# Nanobody edits against a dihydroorotate dehydrogenase electron transfer subunit

The site poses a problem of mixed chemistry: aromatic and aliphatic side chains lie among polar groups and acids, so a binder must cover greasy surface without stranding hydrogen-bond partners. The target is the FAD-binding FR-type domain of the electron transfer subunit of probable dihydroorotate dehydrogenase B (NAD(+)) from Methanocella arvoryzae. All structures and changes in binding here are predictions, not measurements.

Target sequence: MRPISATIKEIIDETPTIKTFRLDVDDWLHGKPGQYVMVWIRGVDEVPMTLSYDNAITVQKVGEATEALFKLKAGDSVGIRGPYGNGWEI

Starting nanobody (VHH): EVQLLESGGGEVQPGGSLRLSCAASGFTVSTSALSWYRQAPGKQREWVSTIAPDGFTFYAESVKGRFTISRDNAKNTLYLQMSSLRAEDTAVYYCAKSRGDDPGYSYLGGFYWGQGTLVTVKP

Here is the predicted structure of the unmutated complex.
Amino acid sequence: MRPISATIKEIIDETPTIKTFRLDVDDWLHGKPGQYVMVWIRGVDEVPMTLSYDNAITVQKVGEATEALFKLKAGDSVGIRGPYGNGWEI
Amino acid sequence: EVQLLESGGGEVQPGGSLRLSCAASGFTVSTSALSWYRQAPGKQREWVSTIAPDGFTFYAESVKGRFTISRDNAKNTLYLQMSSLRAEDTAVYYCAKSRGDDPGYSYLGGFYWGQGTLVTVKP
Repeated sequence: MRPISATIKEIIDETPTIKTFRLDVDDWLHGKPGQYVMVWIRGVDEVPMTLSYDNAITVQKVGEATEALFKLKAGDSVGIRGPYGNGWEI
Repeated sequence: EVQLLESGGGEVQPGGSLRLSCAASGFTVSTSALSWYRQAPGKQREWVSTIAPDGFTFYAESVKGRFTISRDNAKNTLYLQMSSLRAEDTAVYYCAKSRGDDPGYSYLGGFYWGQGTLVTVKP
């Protein structure tokens, strides 16, 4: 499965090392909170991320991929594959 | 308290195999996403593999087909089986758990890290 381009709508600075990225994907990514997506940043390998509410991802800066992600701004794009997993039962 | 202790590193010839272990305490390995990361000298820490609570596995492209992540719930231990090792796999390997207790929020609240185990693939 190839990644599908997703534009970052909004970035929320939760702490100096944690950000939430809201993605413009509601038209095609029918994810549930607790499911996983593979996030591809241009020039870096994909990494798995857990979806939160509203198809957002909350990311700690821990290495090469997440540092690259932290350099992006609203309007930039990432690749998304998924969703995977079962999510939370409600 | 959450503790992670890696073991199984060592020196190996190219093409060789090693199995890394990560003994966990303070939580049950099946309730969190657990990951392996590695850091080579002078490089940023990079993601290697993740096993999700529901058993899905994910791999960095550079290790696909060579490395296998698994866990033993009875021993509360995470594993990384490495094969076809190359010089570029030389690094300190870390296991990691997200700090959240909710499996669906694996990156909220930061990560717990082990102290690492060194893997050296000889030239």

Numbering runs sequentially along each chain, not by an antibody scheme. Each trial edits the parent, the best design so far.

Trial 1. S106->W edits CDR3 of the starting design, which has no reliable pose from which to read contacts. The result is a predicted gain, and the edit is kept. The binder now settles with W106 against target W88, suggesting that the large ring supplies an anchor.

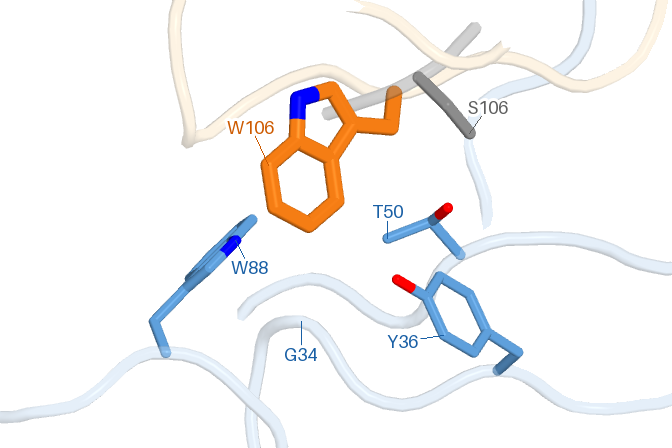
S106->W, with the old side chain gray, the new one orange, and target Y36, T50 and W88 blue. Throughout, dashed lines are the polar contacts of just the one model drawn; the text counts only contacts that most of the models share.

Trial 2. L108->N replaces a CDR3 leucine that rests on target P48 and M49. The variant is inferior by the score and is dropped. It cannot be placed reliably, probably because nothing in this parent makes up for the lost nonpolar contact.

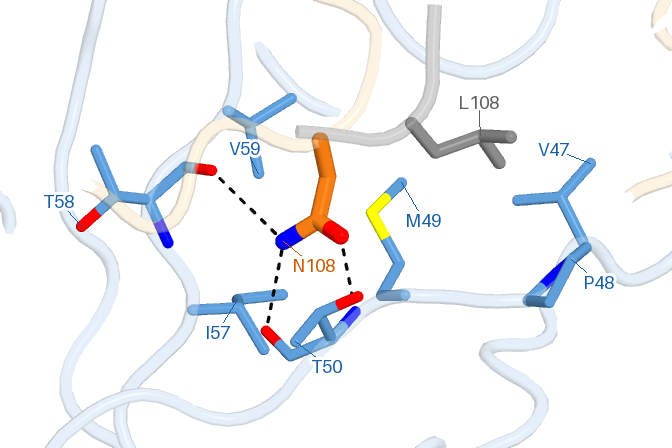
L108->N beside target V47, P48, M49 and T50.

Trial 3. P53->E + G110->L changes a CDR2 proline that grazes target Y36 and a CDR3 glycine that brushes target Q60 and V62. A large predicted loss follows, and the parent stays. The pose becomes uncertain; either the new charge or the added bulk could be responsible.

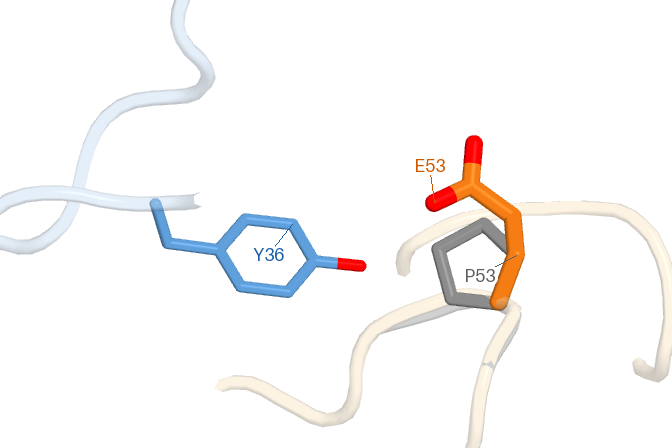
P53->E laid onto the parent's pose, near target Y36.

Trial 4. P103->D + W106->G alters two CDR3 residues that meet target W88, the proline lightly and the tryptophan closely. The pair is far inferior by the score and is discarded. No dependable pose remains. Losing the ring is a likely cause, given trial 1, though the aspartate may contribute.

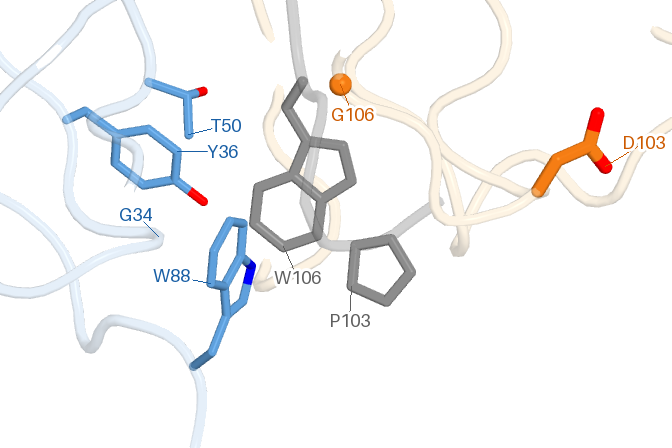
P103->D + W106->G laid onto the parent's pose, with target Y36, T50 and W88.

Trial 5. R99->E + Y107->V edits CDR3, where the arginine has no lasting target contact and the tyrosine lies on target T58. This design is superior by the score and becomes the parent. V107 reaches target T58 and V59, while E99 finds no steady partner. A compact side chain may suit this strand, but the charge reversal could also matter.

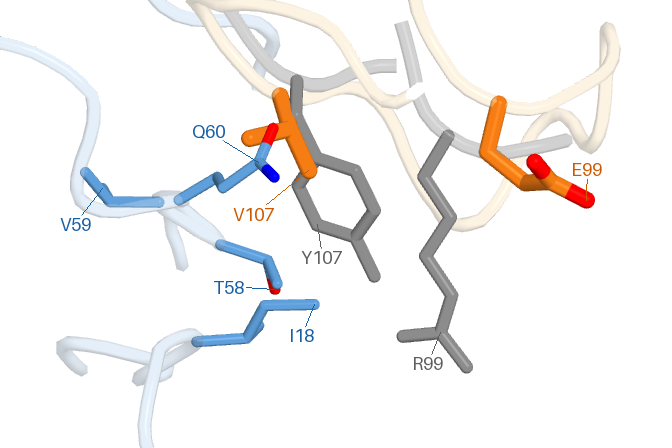
R99->E + Y107->V, with target I18, T58, V59 and Q60.

Trial 6. G109->W enlarges a CDR3 residue that only skims target Q60 and V62. The predicted loss is large, so the glycine stays. The binder has no clear placement, perhaps because the loop, with its other residues unchanged, cannot accommodate the ring.

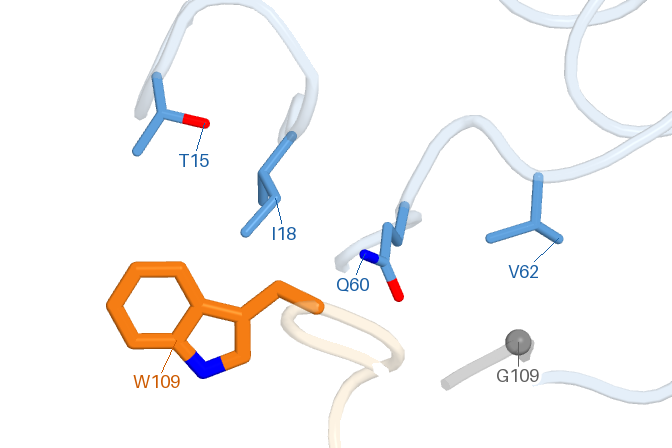
G109->W laid onto the parent's pose, near target I18, Q60 and V62.

Trial 7. F58->W + P103->H + L108->Q spans two loops. In CDR2, F58 sits against target Y36, M38 and P48; in CDR3, P103 grazes target W88 and L108 covers target V47, P48 and M49. Far inferior by the score, the variant is set aside. Its pose is unresolved, plausibly because two hydrophobic contacts are disturbed at once.

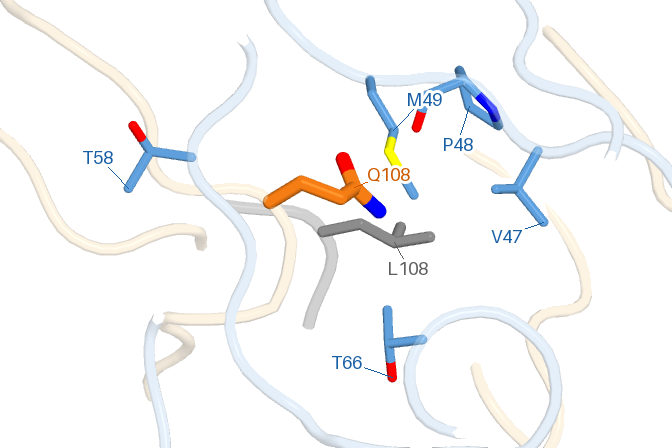
L108->Q beside target V47, P48 and M49.

Trial 8. F58->Y + Y105->K + V107->Y changes the same phenylalanine, a CDR3 tyrosine lightly touching target W88, and the valine on target T58 and V59. The outcome is a large predicted loss, and none is kept. No trustworthy pose emerges. An earlier parent holds its pose with Y107, so suspicion leans toward the new hydroxyl at 58 or the lysine.

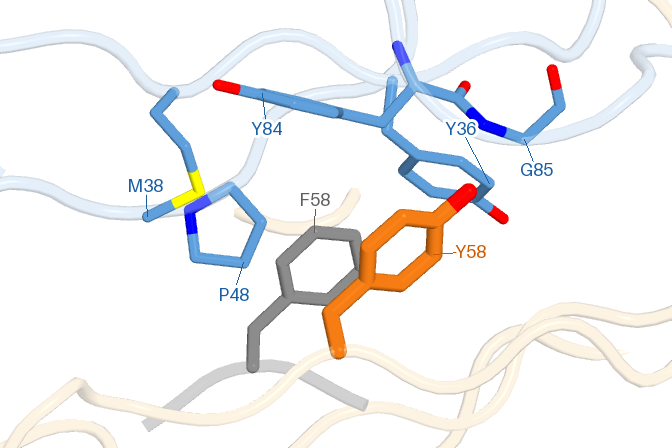
F58->Y among target Y36, M38, P48 and Y84.

Trial 9. F58->I alone replaces the ring lying on target Y36, M38 and P48. By the score it is far inferior, and F58 remains. The binder loses its defined placement, which suggests that this patch needs phenylalanine's flat shape as well as its hydrophobicity.

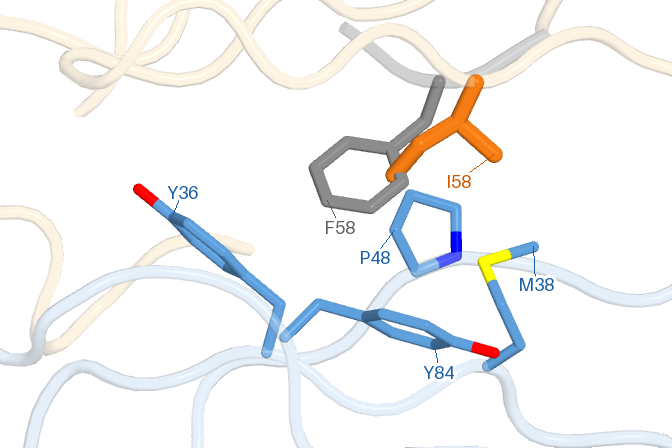
F58->I among target Y36, M38, P48 and Y84.

Trial 10. F56->T shrinks a CDR2 residue that contacts target Y36, Y84 and G85. It brings a predicted loss and is dropped. T56 only grazes target G85, and binder D54 and R45 lose hydrogen bonds to target Y36 and the V62 backbone, respectively. Binder F111 gains contact with target V62, apparently too little to compensate.

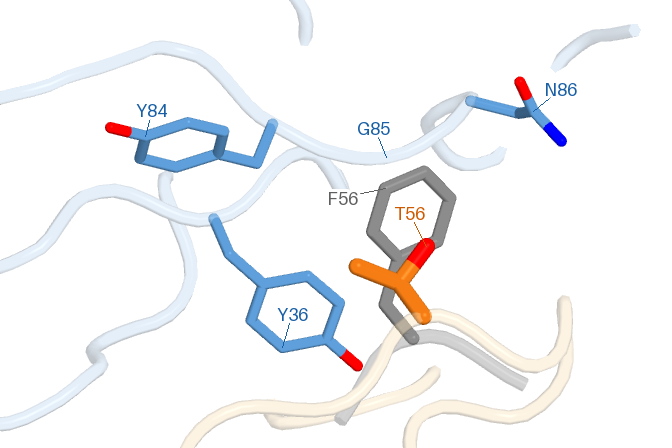
F56->T near target Y36, Y84, G85 and N86.

Trial 11. P103->M swaps the proline at the edge of target W88. The variant is inferior by the score, leaving the parent unchanged. Methionine touches that ring just as lightly, and the backbone of binder G110 loses its hydrogen bond to target Q60. Proline may therefore serve mainly to shape the loop.

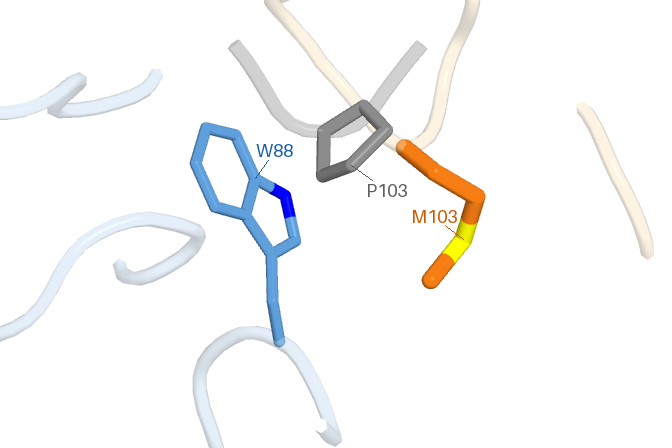
P103->M beside target W88.

Trial 12. P103->F + G109->L + F111->Q alters that proline, the glycine skimming target Q60 and V62, and a CDR3 ring resting on target I18 and Q60. A large predicted loss rules the set out. With no reliable pose, changed loop shape cannot be separated from lost aromatic contact as the cause.

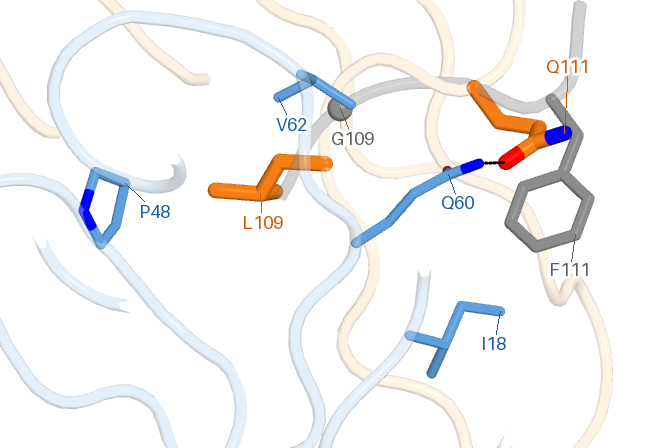
G109->L + F111->Q, with target I18, P48, Q60 and V62.

Trial 13. P103->A + G110->N + F111->W edits the same proline and phenylalanine, plus the glycine whose backbone bonds to target Q60. The design is inferior by the score and is not kept. A103 still grazes target W88, W111 lies on target Q60 and V62, and N110 has no stable contact. Binder W47 gains target E46, but binder L108 leaves target P48 and M49, suggesting a shifted CDR3.

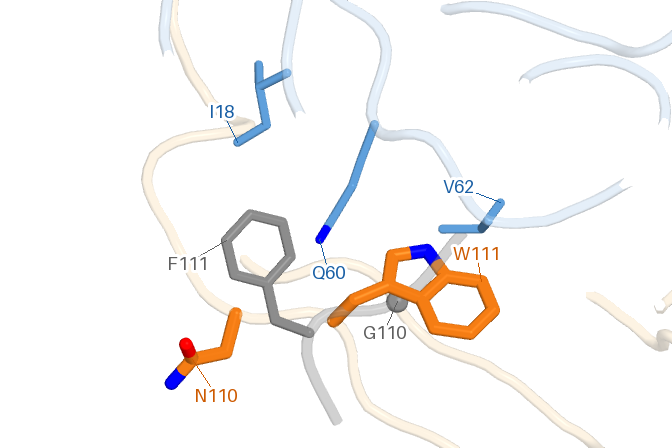
G110->N + F111->W, with target I18, Q60 and V62.

Trial 14. V107->I + G109->P changes the valine on target T58 and V59 and the glycine near target Q60 and V62. This is a predicted loss, and the parent stands. P109 presses on target Q60, but I107 disengages, while binder L108 and F111 lose target M49 and I18, respectively. A stiffer, bulkier loop may follow the strands less well.

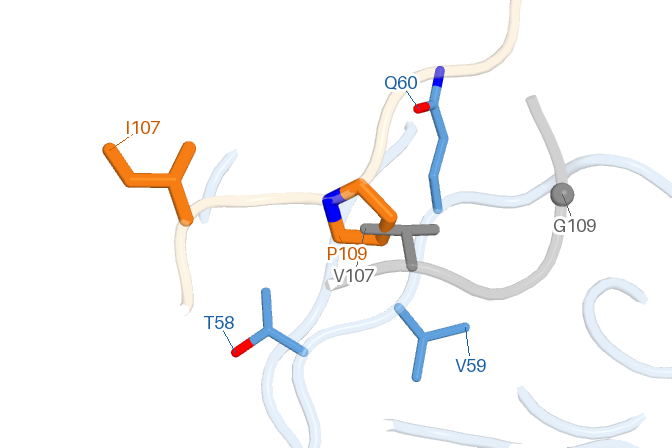
V107->I + G109->P near target T58, V59 and Q60, with the parent laid onto the new pose.

Trial 15. F56->V + L108->N + G109->W replaces the ring on target Y36, Y84 and G85, the leucine on target V47, P48 and M49, and the glycine near target Q60 and V62. The combination is superior by the score, and all three carry forward. N108 contacts target M49 and V59 and hydrogen-bonds to the side chain and backbone of target T50, while its backbone pairs with that of target Q60. W109 covers target I18 and T58, and V56 grazes target Y36. Binder W106 gains a backbone hydrogen bond to target T50, though bonds to target E67 and N86 disappear. L108->N and G109->W each give a predicted loss alone, so they may depend on each other to reseat the loop, although no edit's share is isolated.

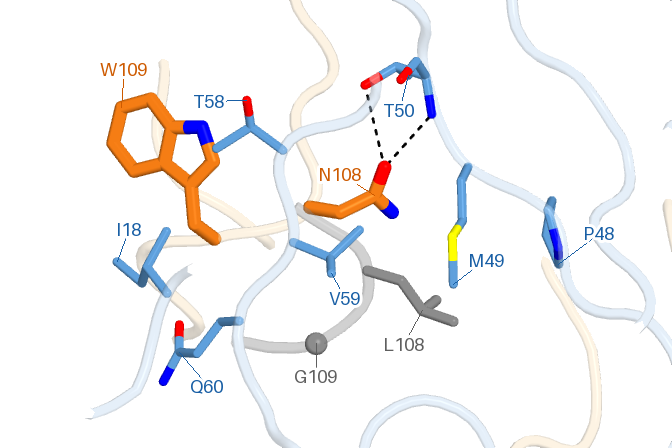
L108->N + G109->W, with target I18, M49, T50, T58 and Q60.

Trial 16. T57->I edits a CDR2 residue with no persistent target contact. A predicted gain makes this the new parent. I57 also stays off the target, but binder W47 and D54 gain contact with target M38 and Y36, respectively, while binder W106 and N108 stop packing against target T50 and V59. The effect seems indirect, and the contacts do not clearly explain it.

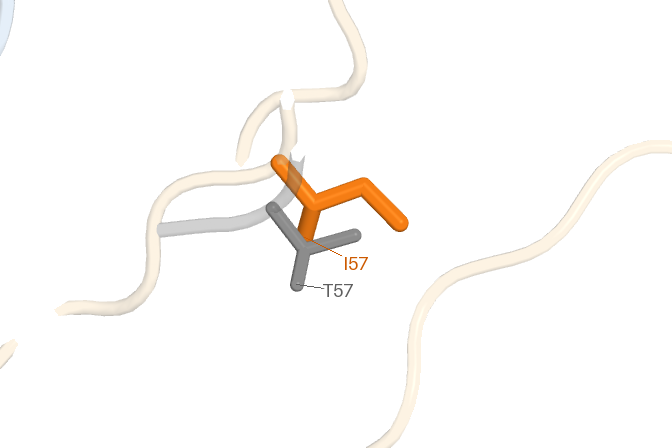
T57->I, with no target residue near enough to draw.

The best design comes from trial 16 and carries F56->V + T57->I + R99->E + S106->W + Y107->V + L108->N + G109->W. It is far superior to the start by the score, with moderate confidence in its modelled interface.

Final sequence: EVQLLESGGGEVQPGGSLRLSCAASGFTVSTSALSWYRQAPGKQREWVSTIAPDGVIFYAESVKGRFTISRDNAKNTLYLQMSSLRAEDTAVYYCAKSEGDDPGYWVNWGFYWGQGTLVTVKP

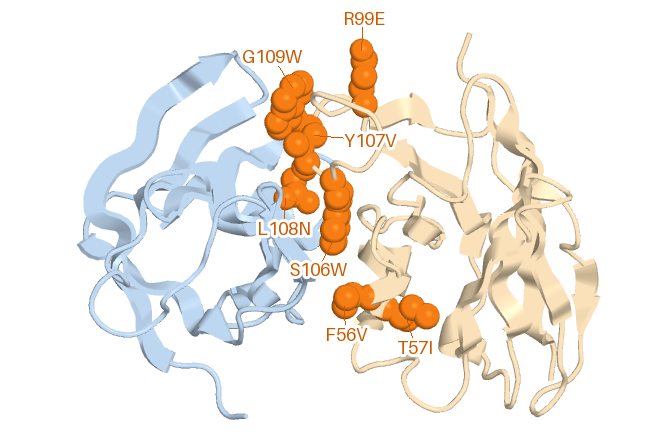
The final complex, with the target pale blue, the binder pale orange, and side chains that differ from the start as orange spheres.

The predictions favor aromatic anchors combined with hydrogen bonds to the target's strands. Binder position 58 needs phenylalanine against target Y36, M38, P48 and Y84. Tryptophan suits position 106, which ends up on target Y36 and P48. Asparagine at 108, bonding to target T50, and tryptophan at 109, covering target I18 and T58, are favored together, alongside V56. Binder G110 and F111 offer backbone hydrogen bonds to target Q60, and binder D54 bonds to target Y36 and N86. The framework contributes too, with W47 on target M38, V47 and P48, and Y37, R45 and W113 around target V62.

The predictions argue against replacing binder F58 or P103, putting threonine at 56, or making the edits at 108 and 109 singly. Changes at 110 and 111 also accompany predicted losses, though they are tried only in combinations.